# A minibinder against adenylyl-sulfate kinase

A leucine on one helix of bacterial adenylyl-sulfate kinase sat where the first and third helices of our starting minibinder came together on the target.

The target sequence: MSAQEGFALWLTGIPASGKSSITRELVKQLHARHVSVVVLESDEMRKILTPAPTYSDEERSQFYRALVLIGALIIRNGVNVIFDATANKRAYRDQARQTINKFVEAYVICPQDICIQRDPKGIYAQAALKIATNVPGSQAAYEPPVNPELTLDGQALPSLEAARIVDNLKQLLYI

The starting binder: DDDDDDDDDDLKELLFEYLEEYFGEESAEKALDYLKKALKKKKKDGDLDDDQIAFLDQFKRRYRRYVRRRRRRRR

Predicted complex (target, then binder):
Amino acid sequence: MSAQEGFALWLTGIPASGKSSITRELVKQLHARHVSVVVLESDEMRKILTPAPTYSDEERSQFYRALVLIGALIIRNGVNVIFDATANKRAYRDQARQTINKFVEAYVICPQDICIQRDPKGIYAQAALKIATNVPGSQAAYEPPVNPELTLDGQALPSLEAARIVDNLKQLLYI
Amino acid sequence: DDDDDDDDDDLKELLFEYLEEYFGEESAEKALDYLKKALKKKKKDGDLDDDQIAFLDQFKRRYRRYVRRRRRRRR
Repeated sequence: MSAQEGFALWLTGIPASGKSSITRELVKQLHARHVSVVVLESDEMRKILTPAPTYSDEERSQFYRALVLIGALIIRNGVNVIFDATANKRAYRDQARQTINKFVEAYVICPQDICIQRDPKGIYAQAALKIATNVPGSQAAYEPPVNPELTLDGQALPSLEAARIVDNLKQLLYI
Repeated sequence: DDDDDDDDDDLKELLFEYLEEYFGEESAEKALDYLKKALKKKKKDGDLDDDQIAFLDQFKRRYRRYVRRRRRRRR
């Protein structure tokens, strides 16, 4: 039997919107269904590809194109991929949509004030420090998806939101 | 699928060219090692077959072979 291409799921949303919590639950639920996935998480991949990051538009563009090419190659070999990355510009995520046949974009919605309160990685606190010290900002505007396959509630229970993703993948016959 | 999938070879070459040009050989090898480690964990959990793991076990060697071929064509 010939290998089938895997699917890609891109979880996007502003920092601290709940993407990683939903990803962890989704991996558990997919594993229970014997669906193999690789998570490509931007923070981990940045440690490898851009260990001294500038976060310029050019660097981000180069980084996300590499991430998409890596994911696409994994998918062509029959392994599913979850992109866990804000990837602030639509163009970065749209590259994956254009390259990968079985593609789902899930937009995790969380009000910014809630995300700032959570701030588990200290991203908003570091940005505030840069503003307070007059360091030119590394803050890039976030561009929400136009037509995501799913919108998710970053304030809801992650297991329930992961179940919604599983249901969508089943409806699309990707699993 | 056959062993000589032209689309898969084109994607590998594109990835290798991109990683070398923008991140360098060392970062490219580290990224490939990271992916191998992640898939090794999935194999240990029973999630992947041997062919899927073999794909990534060979990836670093294929990258080095690609670099050698590219350098010979330039000479």

All structures and binding effects here were computed, not measured. Each candidate was built on the best design so far, the baseline, and compared with it.

## The second helix and the target's 48–51 stretch

We began with S27R/K42V/D51K. Binder S27 had grazed target I48 and L49, binder K42 had brushed target V27 and V37, and binder D51 had no lasting contact. The modelled interface improved, and this candidate became the baseline.

The new R27 hydrogen-bonded to the backbone of target L49 and lay against L49 and P51, while the other new side chains made only glancing contacts. Arginine's reach may have helped, though the mutations were not tested separately.

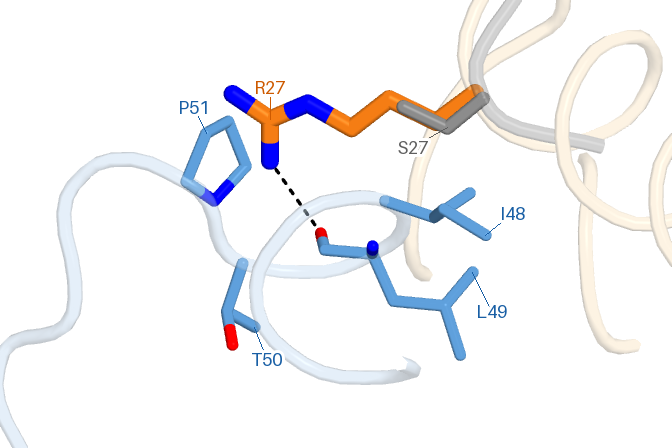
Binder S27R beside target I48, L49, T50 and P51, with the old side chain gray, the new one orange and target residues blue. Each close-up shows one of several predicted models, with close polar atoms joined by dashes; the discussion ignores those that don't recur across predictions.

Next came D7R/R27Q/A31P. Binder D7 had rested on target R76, R27 had held the contacts just described, and A31 had skimmed target I48 and L49. The candidate ranked far lower and could not be placed reliably on the target. Proline may have disrupted the second helix, but losing R27 or bringing like charges together could also have mattered.

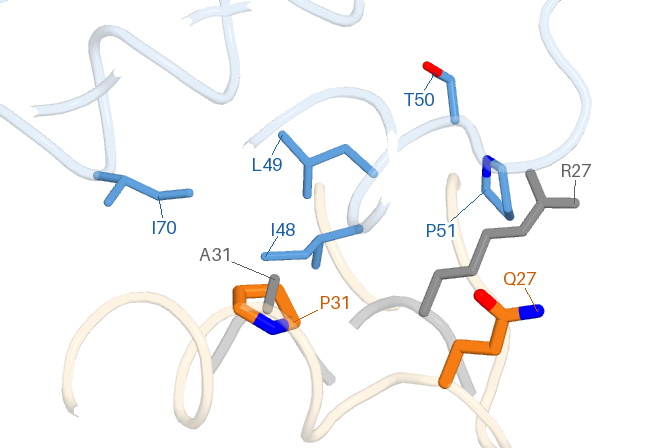
Binder R27Q/A31P near target I48, L49, P51 and I70.

## Around target N77 and M45

D8V replaced a binder aspartate that hydrogen-bonded to target N77. The ranking hardly moved, and the baseline stayed. Valine only brushed target L73, R76 and N77, suggesting that this hydrogen bond was dispensable.

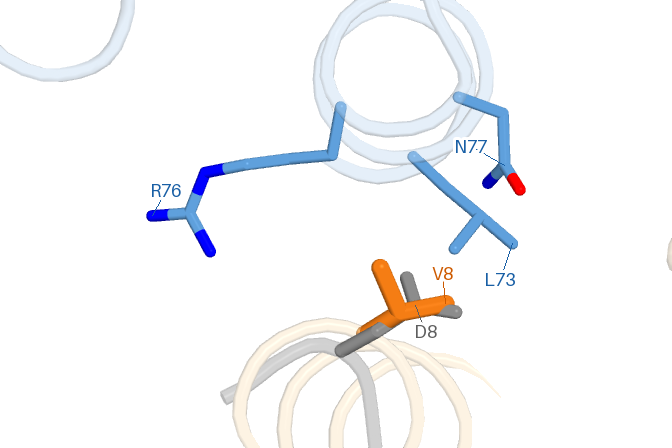
Binder D8V beside target L73, R76 and N77.

Y34F removed the hydroxyl from a binder ring lying against target M45 and I48. The calculation had no real preference, so tyrosine remained. Phenylalanine kept both contacts and added target L40, so the hydroxyl apparently contributed little.

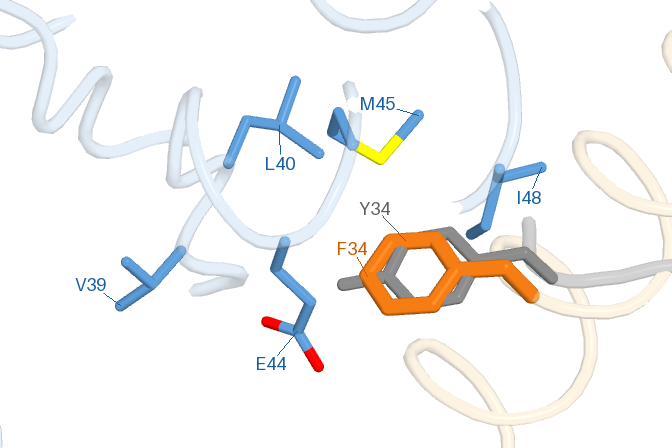
Binder Y34F with target L40, M45 and I48.

F55S shrank a binder side chain that leaned on target N77. Predicted binding was essentially unchanged, and the mutation was left behind. Serine still touched that asparagine and hydrogen-bonded to it, perhaps compensating for the missing ring.

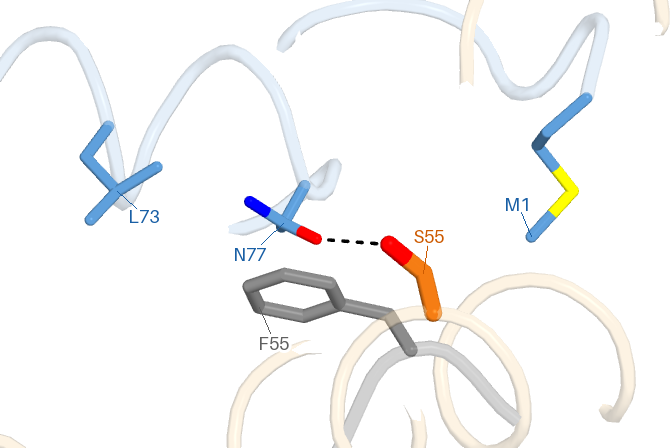
Binder F55S near target L73 and N77.

## The nonpolar face from target L49 to L73

In D7N/K12F/L19Q, the original binder residues had touched target R76, L73 and, lightly, L49 and A66, respectively. The modelled interface deteriorated sharply. Binder F12 still met target L73, while N7 only grazed target R76 and Q19 target I70. A polar amide at position 19 may have suited these greasy surroundings poorly, although it was not tested alone.

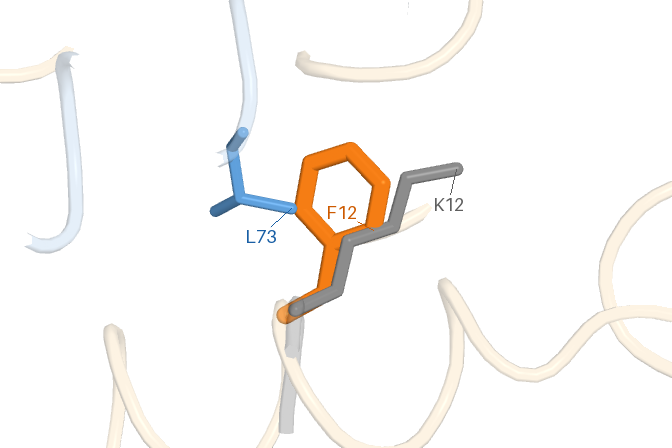
Binder K12F against target L73.

L19N/A31L/L35A changed the binder's light contacts from L19 to target L49 and A66 and from A31 to target I48 and L49, plus L35's packing against target I70 and I74. The calculation strongly disfavored it and found no dependable binding arrangement. Added polarity, crowding and lost packing were all plausible causes.

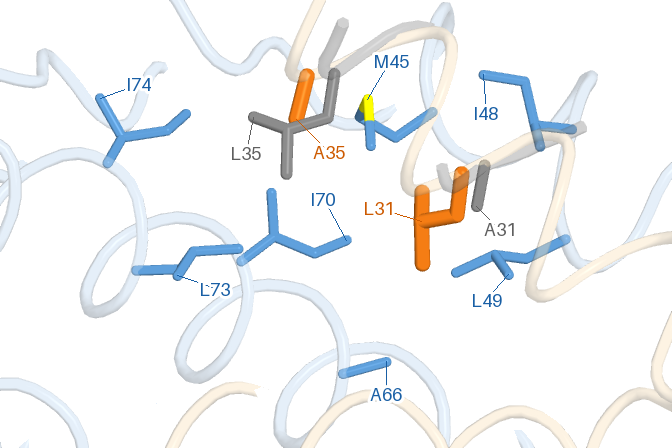
Binder A31L/L35A among target I48, L49, I70 and I74.

L19K then changed only the binder leucine that skimmed target L49 and A66. It ranked far lower, again with no trustworthy placement. Here a single mutation was responsible. Together with the glutamine and asparagine candidates, it suggested that position 19 needed a nonpolar side chain, perhaps to hold the binder's own helices together as well as to face the target.

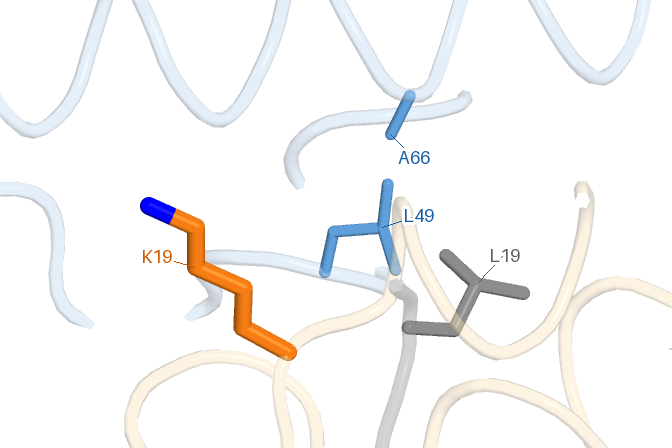
Binder L19K near target L49 and A66, with the variant overlaid on the earlier design's pose.

## Aromatic contacts and their neighbors

Y18S/L35Y/D47Y spanned the site. Binder Y18 had packed along target Q62, R65, A66 and L69 and hydrogen-bonded to the Q62 backbone. Binder L35 had met target I70 and I74, and the backbone of binder D47 had bonded to target S36. The combination was predicted to impair binding.

Binder S18 barely reached the tyrosine's former partners. Binder Y35 touched target L40, M45 and I70, and Y47 bonded to target H34 and lay against S36. These and other shifted contacts may not have made up for the lost ring at position 18.

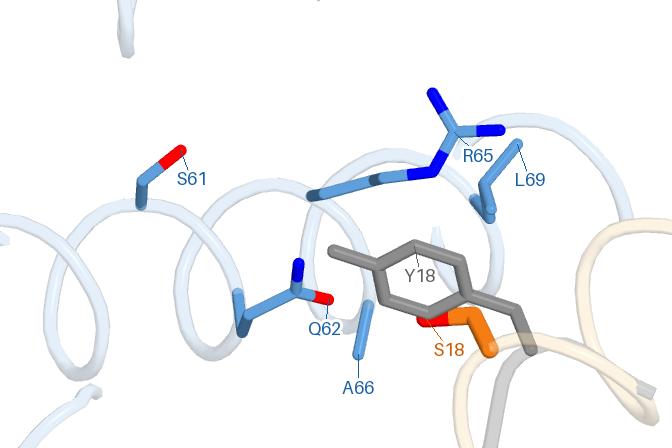
Binder Y18S facing target Q62, R65, A66 and L69.

With D8N/A31K/K51M, we revisited binder D8, bonded to target N77, binder A31, close to target I48 and L49, and binder K51, grazing target Q4. This candidate was heavily disfavored, and its position on the target was uncertain. Since valine had been tolerated at position 8, a long, charged lysine at 31 was a reasonable suspect, though an unproven one.

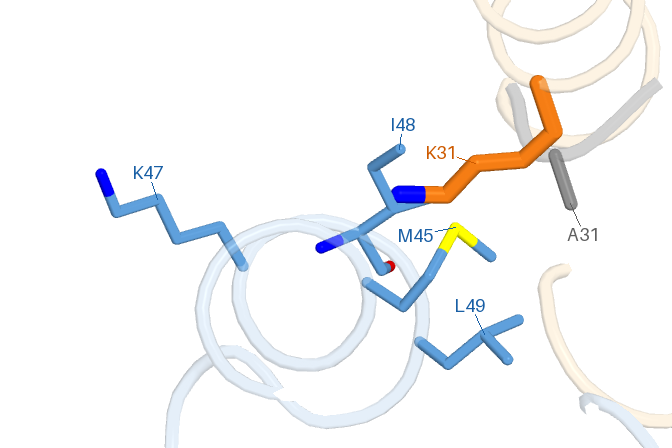
Binder A31K near target M45, I48 and L49, with the variant superimposed on the earlier design's pose.

K12Y/F23W/R27W introduced larger rings. Binder K12 had touched target L73, binder F23 had nestled among target L49, T50, Q62 and A66, and binder R27 had engaged target L49 and P51. The mutations were predicted to destabilize the complex severely.

Binder Y12 added a hydrogen bond to target N77. Binder W23 reached target F63 and bonded to the L49 backbone, while W27 retained only target P51. Neighboring tryptophans may have been too bulky, but the contacts did not clearly explain so large a drop.

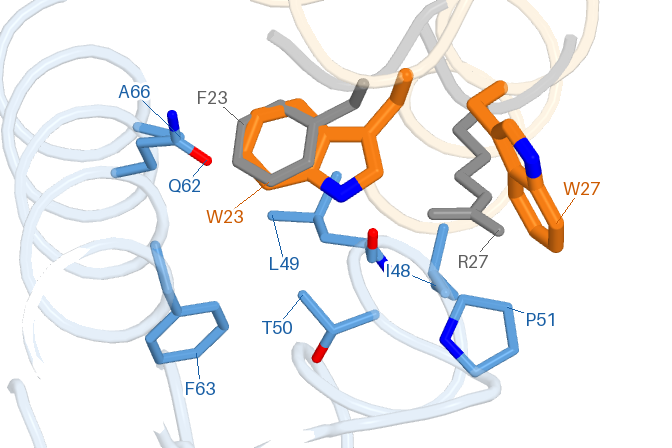
Binder F23W/R27W around target L49, T50, P51, Q62 and F63.

Before Y22H/A31W/F55H, binder Y22 had rested on target Q62, A31 had grazed target I48 and L49, and F55 had touched target N77. The candidate ranked lower. The histidines hydrogen-bonded to their predecessors' partners and binder W31 reached target M45 and I70, but binder Y18 lost its bond to the target Q62 backbone. Tryptophan may have nudged the helices out of place.

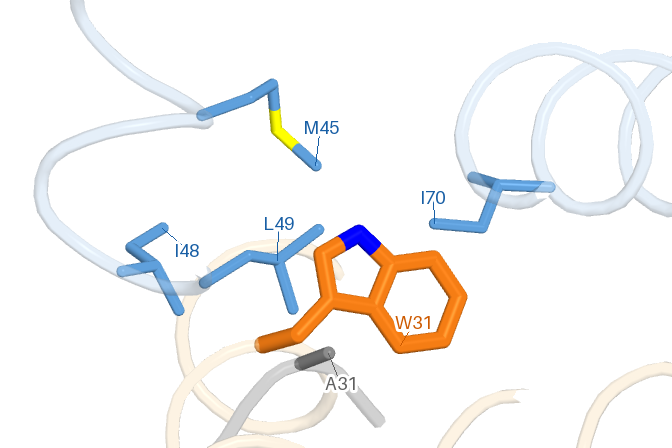
Binder A31W among target M45, I48, L49 and I70.

## The edges of the interface

D45Q neutralized a binder residue with no persistent target contact. It was favored by the calculation and became the baseline. Glutamine lightly touched target H31, and binder L19 now packed against target L49. Removing a charge from this acidic stretch may have let the binder settle better.

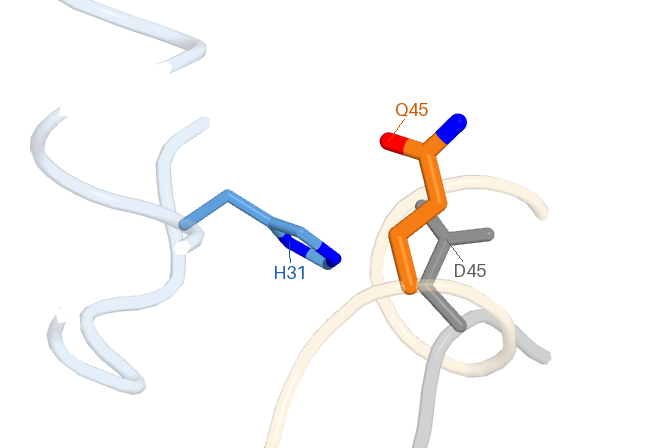
Binder D45Q beside target H31.

L56V shortened a side chain in the binder's third helix that also lacked a lasting target contact. The candidate ranked higher and was carried forward. Valine made no steady contact either, so the interface offered no explanation; packing within the binder may have changed.

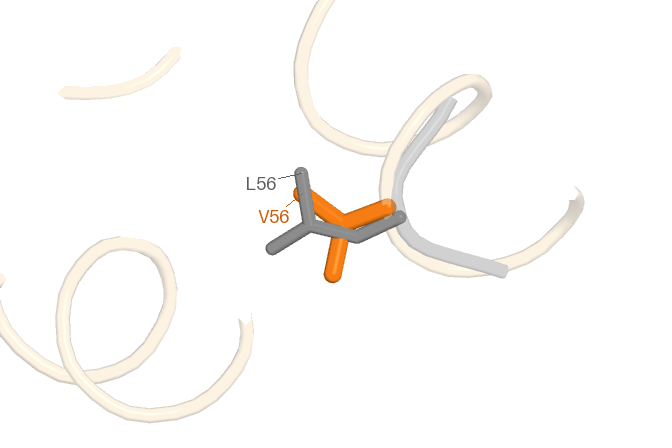
Binder L56V, with no target residue near enough to be drawn.

L11Q put a polar group where the binder had packed against target A72 and L73. The candidate ranked about level with the baseline and was not adopted. Glutamine only skimmed those residues and target R76. Binder D8 lost its bond to target N77, while binder F23 gained contact with target F63. This end of the first helix seemed more forgiving than position 19.

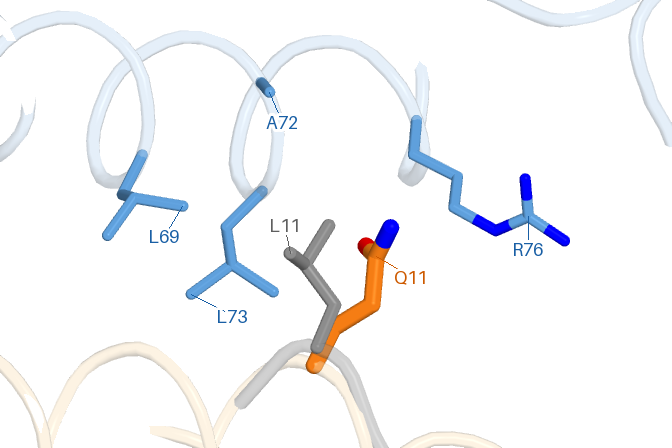
Binder L11Q near target L69, A72, L73 and R76.

D47F replaced a binder loop residue that both touched and hydrogen-bonded to target H34. Predicted stability barely changed, so aspartate stayed. Phenylalanine still lay against the histidine, and binder L11 picked up target R76. Added packing may have offset the missing bond.

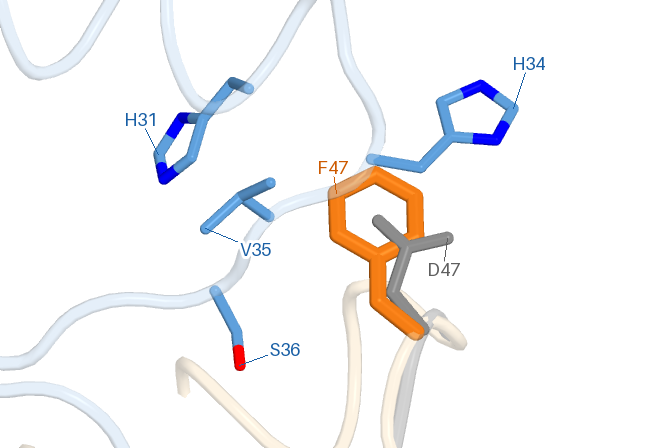
Binder D47F beside target H31, H34 and S36.

In Y34F/D49N/Q52R, binder Y34 had contacted target M45 and I48, and binder D49 had no regular partner. Binder Q52 had lain against target G78 and V79, bonding to the G78 backbone. The modelled interface deteriorated greatly.

Binder F34 again added target L40, N49 remained without a partner, and R52 only grazed target Q4, N77 and G78. Binder L19, R27 and A31 lost packing or bonding to target L49, although R27 now bonded to the target I48 backbone. Because Y34F alone had been neutral on an earlier baseline, suspicion fell on the other mutations, particularly the loss of Q52's bond.

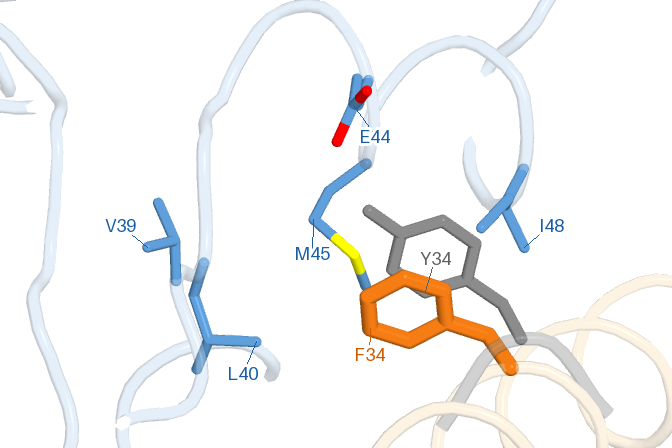
Binder Y34F near target L40, E44, M45 and I48.

## The whole interface

The best design was the L56V candidate, carrying S27R/K42V/D45Q/D51K/L56V. It ranked far higher than the start, with a confidently predicted interface.

Its sequence: DDDDDDDDDDLKELLFEYLEEYFGEERAEKALDYLKKALKKVKKQGDLDDKQIAFVDQFKRRYRRYVRRRRRRRR

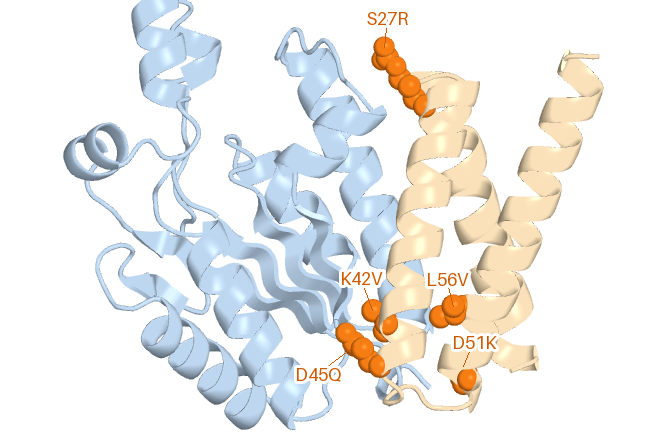
The final complex, with the target pale blue, the binder pale orange and side chains that differ from the start as orange spheres.

The predictions favored a binder that covered the target's nonpolar face with leucines at 15, 19 and 35 and aromatic rings at 18, 23 and 34, spanning target M45, I48, L49, A66, L69 and I70. Binder L11, K12, F55 and F59 surrounded target L73. At the margins, binder R27 and Q52 bonded to the backbone at target L49 and G78. Neutral Q45 and the smaller V56 each improved the ranking independently, while positions 8, 11, 34, 47 and 55 tolerated the single mutations tried.

The clearest thing to avoid was lysine at binder position 19, and probably any polar residue there. With less certainty, because the mutations came in groups, the predictions also favored keeping A31 small, retaining Y18, L35, R27 and Q52, and avoiding paired tryptophans at 23 and 27.